The target was a phage gp6-like head-tail connector protein from Enterococcus.

Target sequence: MNDSLLTLFKQRMRIGYDTDDENLKAILESSVSAIEKLTGSDNLTDPAIRELVIERSRYVYNDSLEFFYDNFINDLGTASIANLKKAVTDDEANV

Starting minibinder sequence: SSEEKILAFAVLNGAAEVIEKYVIKEKGIRDEEKIMKLLNILAERILERVKKEGVSIDDPVDSQDKISEIAEEVLKEVMGQ

A model of the two together, with the target as the first chain:
Amino acid sequence: MNDSLLTLFKQRMRIGYDTDDENLKAILESSVSAIEKLTGSDNLTDPAIRELVIERSRYVYNDSLEFFYDNFINDLGTASIANLKKAVTDDEANV
Amino acid sequence: SSEEKILAFAVLNGAAEVIEKYVIKEKGIRDEEKIMKLLNILAERILERVKKEGVSIDDPVDSQDKISEIAEEVLKEVMGQ
């Protein structure tokens, strides 16, 4: 798990304690996997991918995951297309 | 409907996935205009196949494996295998 991602997520959620960290890491790991399946990218240095991971994790944490897809379907589509276009122009192929 | 939008997205992503894997990476085709035209052709045909087979999509993550299988079959047909 990327510790900077956990720190960012906790800041977004305004969580100031460490006792739930294993649960939050599990949520974040699930979100990285889900976003990769939905966009083709797990590149957390890309702000668009990182934001989708954080937002999905927020919806999971709040027991609202079914609303995430409706609210972010356009962003997911944009990220998927951007990933495909990047693969077209990238001399060092992404995985 | 919301479900229709999610299905259309899952199909689009499935098409993008097989194009990246089999057209860009495997065959080395990197013409963006051709890639985007192929994406649209694949998405239309995959969607038709998904509807014809009655693939249910409640969660786009859970449905992705089936979408990918259909996308691979459709790509082979389009590429003249």

Every verdict on binding came from a predicted interface, so structures and outcomes alike were computed, not measured.

The first variant, M36L, replaced a methionine in the binder's second helix that lay against the target's Lys85. The swap was predicted to diminish binding sharply, and the starting sequence remained the working design. The complex could no longer be modelled reliably; perhaps the branched leucine lacked methionine's flexible reach.

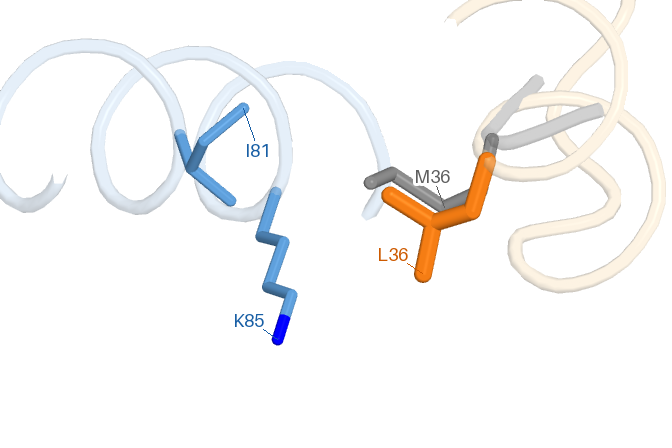
The M36L swap is shown with the old side chain in gray, the new one in orange, and target residues Ile81 and Lys85 in blue. The close-ups each come from a single predicted structure, whose polar contacts are dashed; some don't hold up in repeat predictions, and the text doesn't count them.

F9M and M36K came together. Binder Phe9, in the first helix, had touched the target's Leu38, Ile73, Leu76 and Gly77, and binder Met36 its Lys85. The pair was predicted to be neutral and was not kept. Met9 retained only target Ile73 and Leu76, while Lys36 found no stable partner, possibly repelled by Lys85.

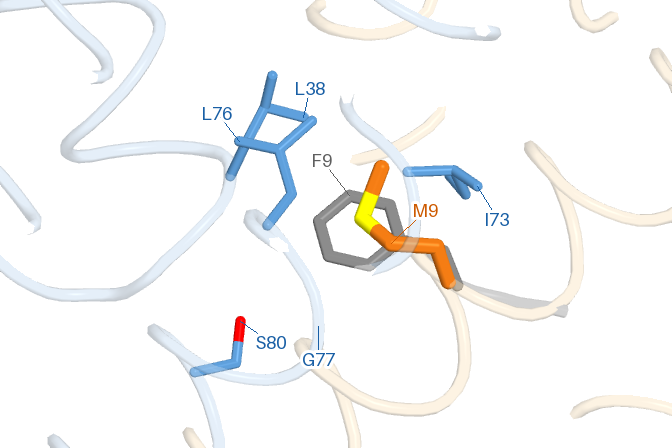
F9M is shown with target Leu38, Ile73, Leu76, Gly77 and Ser80.

L12P and R30K altered a first-helix leucine resting on target Ile81 and a loop arginine hydrogen-bonded to the target backbone at Ala87, Val88 and Asp90. Predicted affinity decreased steeply. No dependable pose emerged. Proline probably disrupted the helix, although the arginine's replacement may also have mattered.

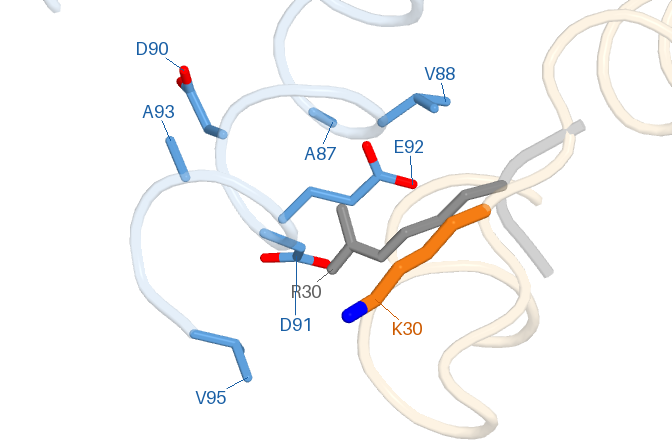
R30K appears with target residues including Ala87, Val88 and Asp90.

D59F and V61Q changed a loop aspartate that grazed target Tyr69 and a third-helix valine seated on target Ala34 and Leu38. This variant was predicted to bind worse. Phe59 met the target's Glu66 and Tyr69, and Gln61 touched its Leu38 and hydrogen-bonded to Tyr69. However, binder Ile6 lost Tyr69 and binder Pro60 lost Leu38, suggesting that the new contacts cost existing packing.

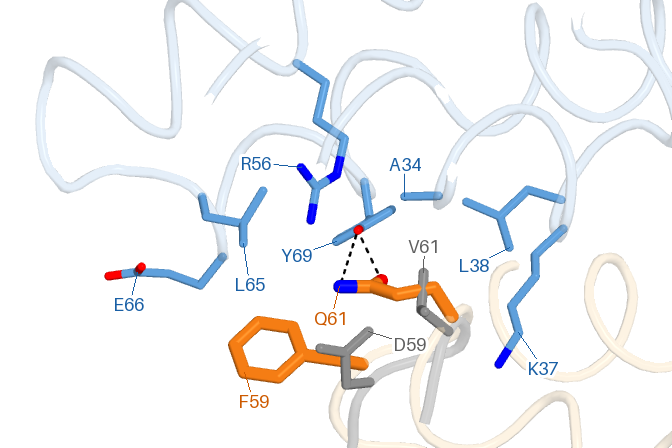
V61Q and D59F are shown with target residues including Ala34, Leu38, Glu66 and Tyr69.

A16L and E20Y both fell in the first helix, where Ala16 touched target Leu84, and Glu20 hydrogen-bonded to target Asn83 and leaned on Ala87. The predicted effect was strongly negative. The binder's placement became uncertain, perhaps because one or both larger side chains did not fit.

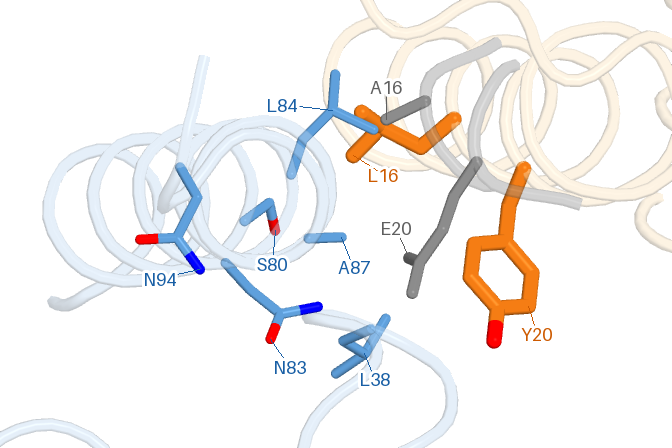
A16L and E20Y appear with target residues including Asn83, Leu84 and Ala87.

I19R and P60Y replaced a first-helix isoleucine lying on target Leu84 and a third-helix proline touching target Leu38 and Tyr69. Together they were predicted to be highly deleterious. No reliable complex resulted; either a charge against leucine or the bulk of tyrosine could have been responsible.

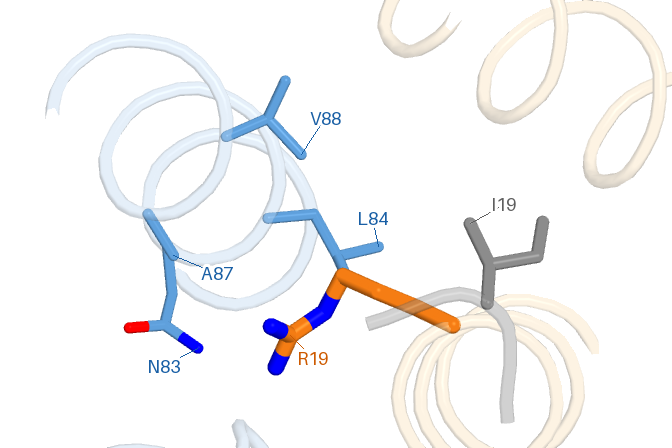
I19R is shown with target Asn83, Leu84, Ala87 and Val88.

E17Q and I24V changed two first-helix residues: Glu17 had no stable target partner, and Ile24 touched target Ala87 and Val88. The pair was predicted to boost binding and entered the working design. Val24 kept both contacts, while Gln17 hydrogen-bonded to the backbone of target Lys37 and touched Gly40. Elsewhere, binder Val61 and Asp65 gained contact with Lys37, though some other packing was lost. The new hydrogen bond was a plausible cause, but neither swap was tested alone.

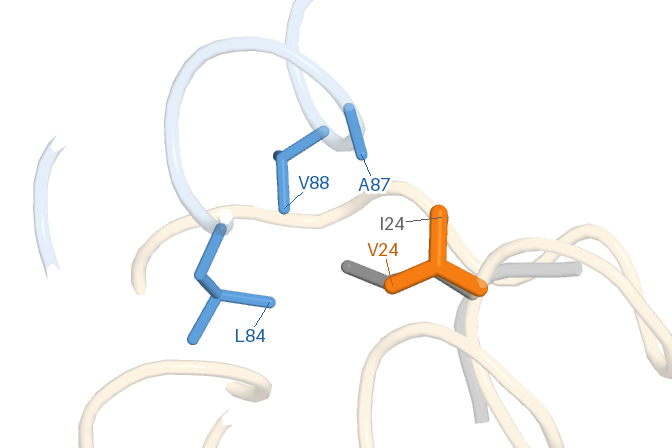
I24V appears with target Leu84, Ala87 and Val88.

Q17D and V61I next replaced that backbone-bonding glutamine and the valine now resting on target Lys37. Predicted affinity decreased greatly. Ile61 reached target Ala34, Lys37 and Leu38, but Asp17 made no lasting contact. Aspartate, which is shorter and lacks glutamine's amide donor, probably could not sustain the backbone bond.

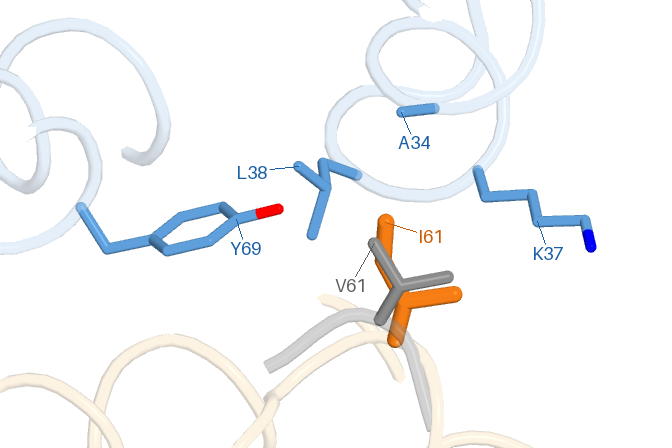
V61I is shown with target Ala34, Lys37, Leu38 and Tyr69.

I6F and N13Q were paired in the first helix. Ile6 only brushed target Tyr69, Asp70 and Ile73, whereas Asn13 hydrogen-bonded to target Ser80 and the backbone of Lys37 and Leu38. The variant was predicted to bind far worse. Phe6 touched Ile73, but Gln13 kept only the bond to Lys37, suggesting that the network depended on asparagine's length.

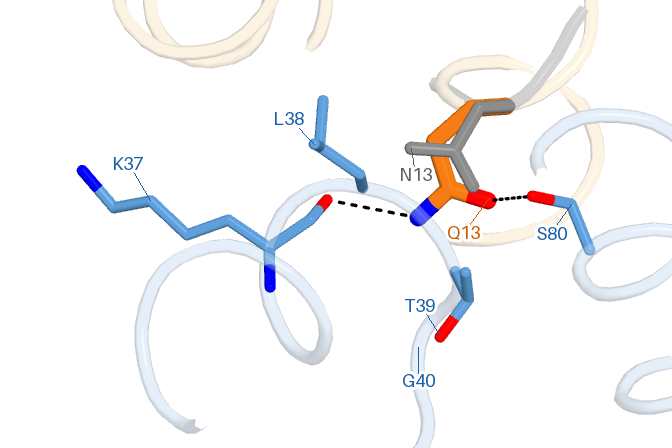
N13Q appears with target Lys37, Leu38, Thr39, Gly40 and Ser80.

Q64M exchanged a third-helix glutamine that lay against target Lys37. The predicted effect was positive, and the swap was carried forward. Met64 merely skimmed target Lys37 and Leu38, and binder Val61 and Asp65 lost their packing against Lys37, so the contacts did not explain the gain.

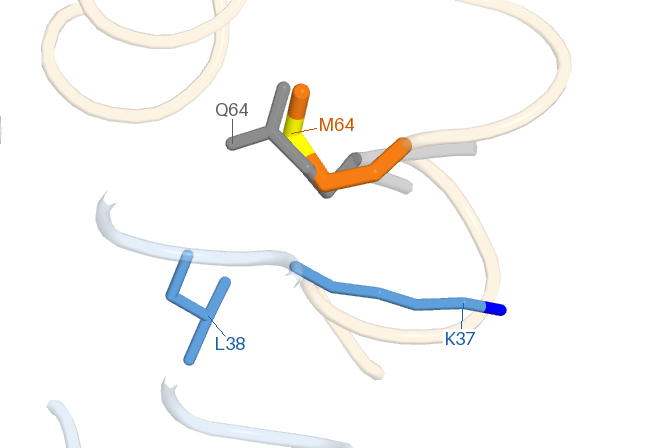
Q64M is shown with target Lys37 and Leu38.

I19M and L39F altered the isoleucine on target Leu84 and a second-helix leucine in glancing contact with target Ile81 and Leu84. They were predicted to diminish binding severely. No trustworthy pose was found, possibly because the reshaped side chains crowded the space around Leu84.

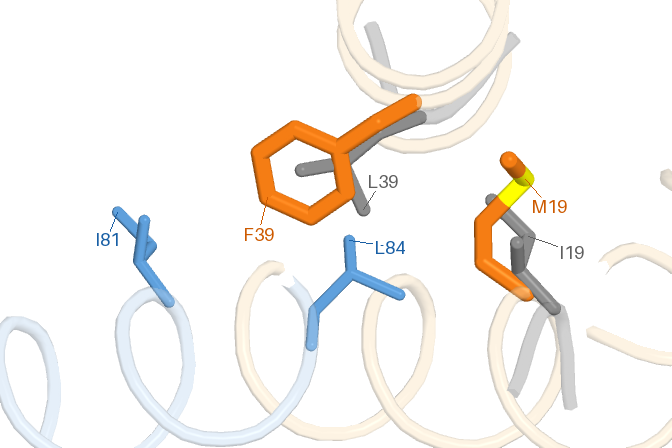
L39F and I19M appear with target Ile81 and Leu84.

D59L, on its own, replaced the loop aspartate that grazed target Tyr69. It was predicted to be strongly deleterious. Leu59 had no consistent target partner, and so small a change in contacts left the loss unexplained.

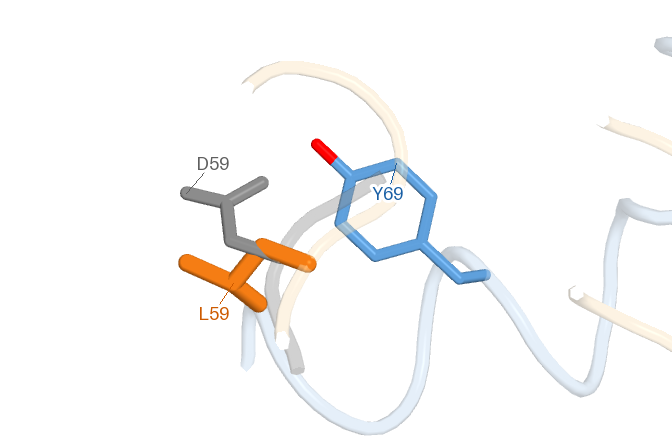
D59L is shown with target Tyr69.

F9M returned, now with E20K. Binder Phe9 still covered target Leu38, Ile73, Leu76 and Gly77, and binder Glu20 still engaged target Asn83 and Ala87. Predicted affinity increased, and both swaps joined the working design. Met9 touched Ile73 and Leu76, and Lys20 preserved the glutamate's contacts. Binder Ile6 settled onto target Tyr69 and Asp70, and binder Val61 regained target Lys37. The helix may have seated better, but the credit could not be divided between the swaps.

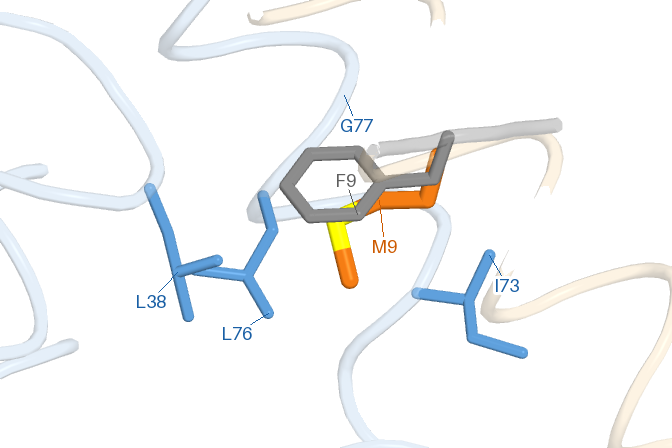
F9M appears with target Leu38, Ile73, Leu76 and Gly77.

G54K changed a loop glycine that had no regular contact with the target. Predicted affinity stayed about level, and the swap was dropped. The lysine also found no partner, presumably lying too far from the interface.

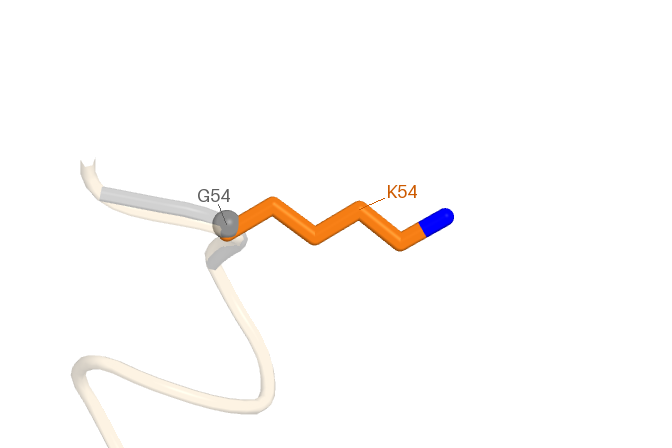
G54K is shown with no target residue close enough to draw.

I19H and E32D replaced the isoleucine on target Leu84 and a second-helix glutamate salt-bridged to target Lys85. This variant was predicted to bind much worse, and its pose was unresolved. Polar histidine may have suited Leu84 poorly, or aspartate may have fallen short of Lys85.

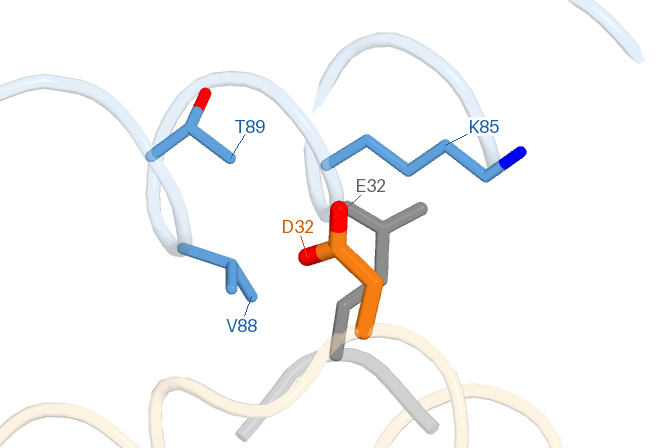
E32D, laid onto the earlier design's pose, appears with target Lys85, Val88 and Thr89.

V11A and A43V changed residues in the first and second helices, neither in lasting contact with the target. They were predicted to be neutral and were not retained. The new side chains likewise stayed off the target, which probably explained the tolerance, although binder Asn13 lost its packing against target Ser80.

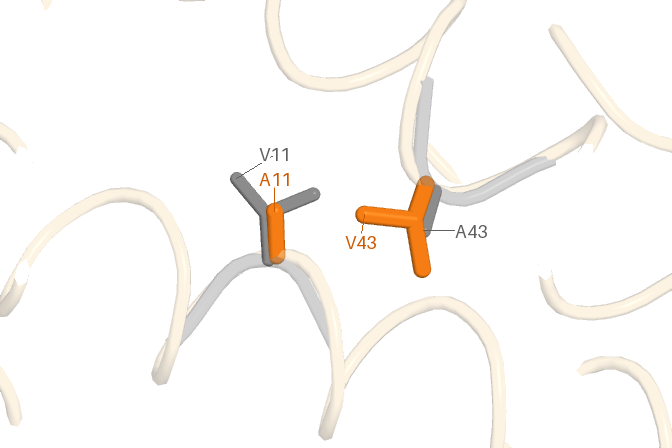
V11A and A43V are shown with no target residue near enough to draw.

L12I altered the leucine lying across target Gly77 and Ile81. The predicted effect was negligible, so leucine stayed. Ile12 kept only Ile81, suggesting that the glycine contact added little.

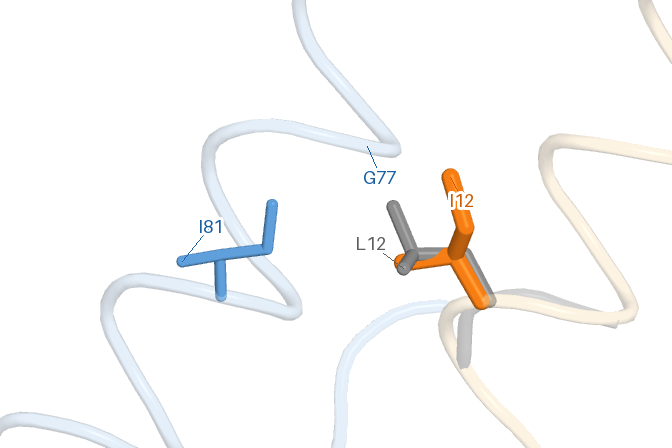
L12I appears with target Gly77 and Ile81.

I35V and D59V replaced a second-helix isoleucine touching target Leu84 and Val88, and the aspartate near target Tyr69. Predicted binding was essentially unchanged, and neither was adopted. Val35 held both contacts, apparently being large enough. Val59 made none, and the contacts did not reveal why this variant fared so differently from D59L.

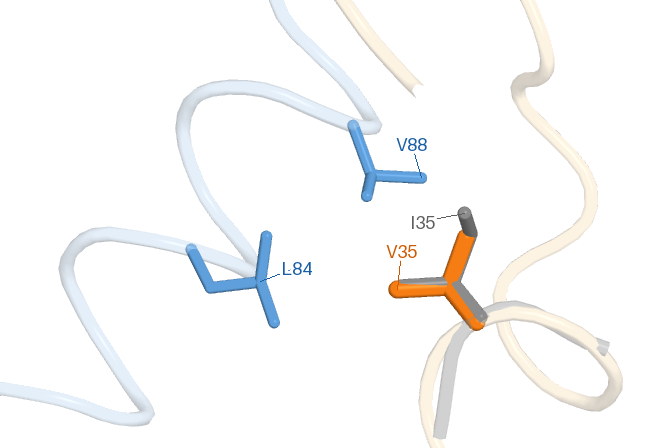
I35V is shown with target Leu84 and Val88.

S2E and M9I changed a first-helix serine hydrogen-bonded to target Asp70 and the methionine on target Ile73 and Leu76. Predicted affinity decreased sharply. Ile9 kept both partners, but Glu2 put a negative charge beside Asp70. Binder Ile6 lost Asp70 and Ile73, and binder Asp65 lost a salt bridge to target Lys37. Charge repulsion was a likely cause, though isoleucine's branching may have contributed.

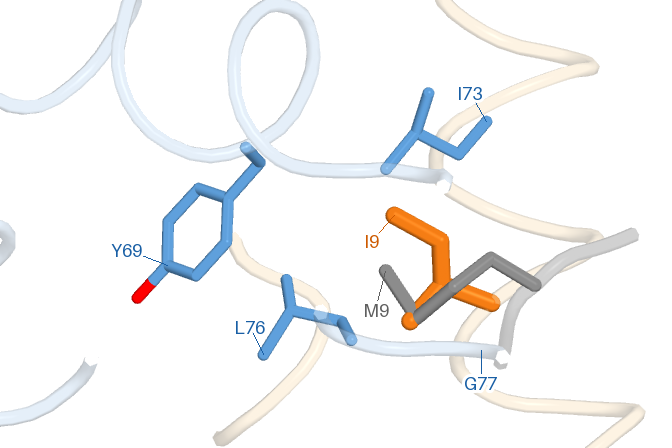
M9I appears with target Tyr69, Ile73, Leu76 and Gly77.

The best design carried F9M, E17Q, E20K, I24V and Q64M, and was predicted to bind far better than the start.

Final sequence: SSEEKILAMAVLNGAAQVIKKYVVKEKGIRDEEKIMKLLNILAERILERVKKEGVSIDDPVDSMDKISEIAEEVLKEVMGQ

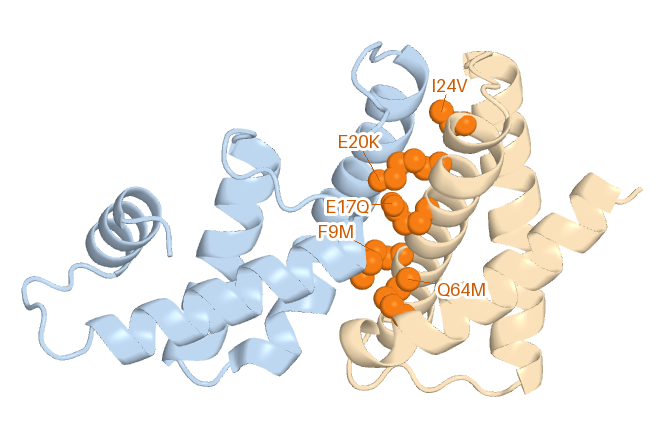
The final complex is shown with the target in pale blue, the binder in pale orange, and side chains that differ from the start as orange spheres.

The predictions favored a binder whose first helix laid a nonpolar stripe along the target: Ile6 and Met9 against the target's Tyr69, Ile73 and Leu76 patch, leucine or isoleucine at position 12 against its Ile81, small Ala16 and branched Ile19 against its Leu84, and Val24 against its Ala87 and Val88. On one flank, binder Ile35, Met36 and Leu39 covered target Leu84, Lys85 and Val88. On the other, binder Pro60, Val61 and Met64 covered the region around target Leu38 and Tyr69.

The favored polar contacts ran from binder Ser2 to target Asp70, from Asn13 to target Ser80 and the backbone of Lys37 and Leu38, from Gln17 to target Asn83 and the backbone of Thr39, and from Lys20 to target Asn83. Binder Lys25 and Arg30 held the target backbone at Ala93 and Asp90, while the acidic Glu32 and Asp65 paired with target Lys85 and Lys37.

Among single swaps, the predictions disfavored leucine at binder positions 36 and 59. Paired swaps argued, less conclusively, against proline within the first helix, an acid facing target Asp70, a longer amide at position 13, aspartate at 17, and added bulk or polarity around target Leu84.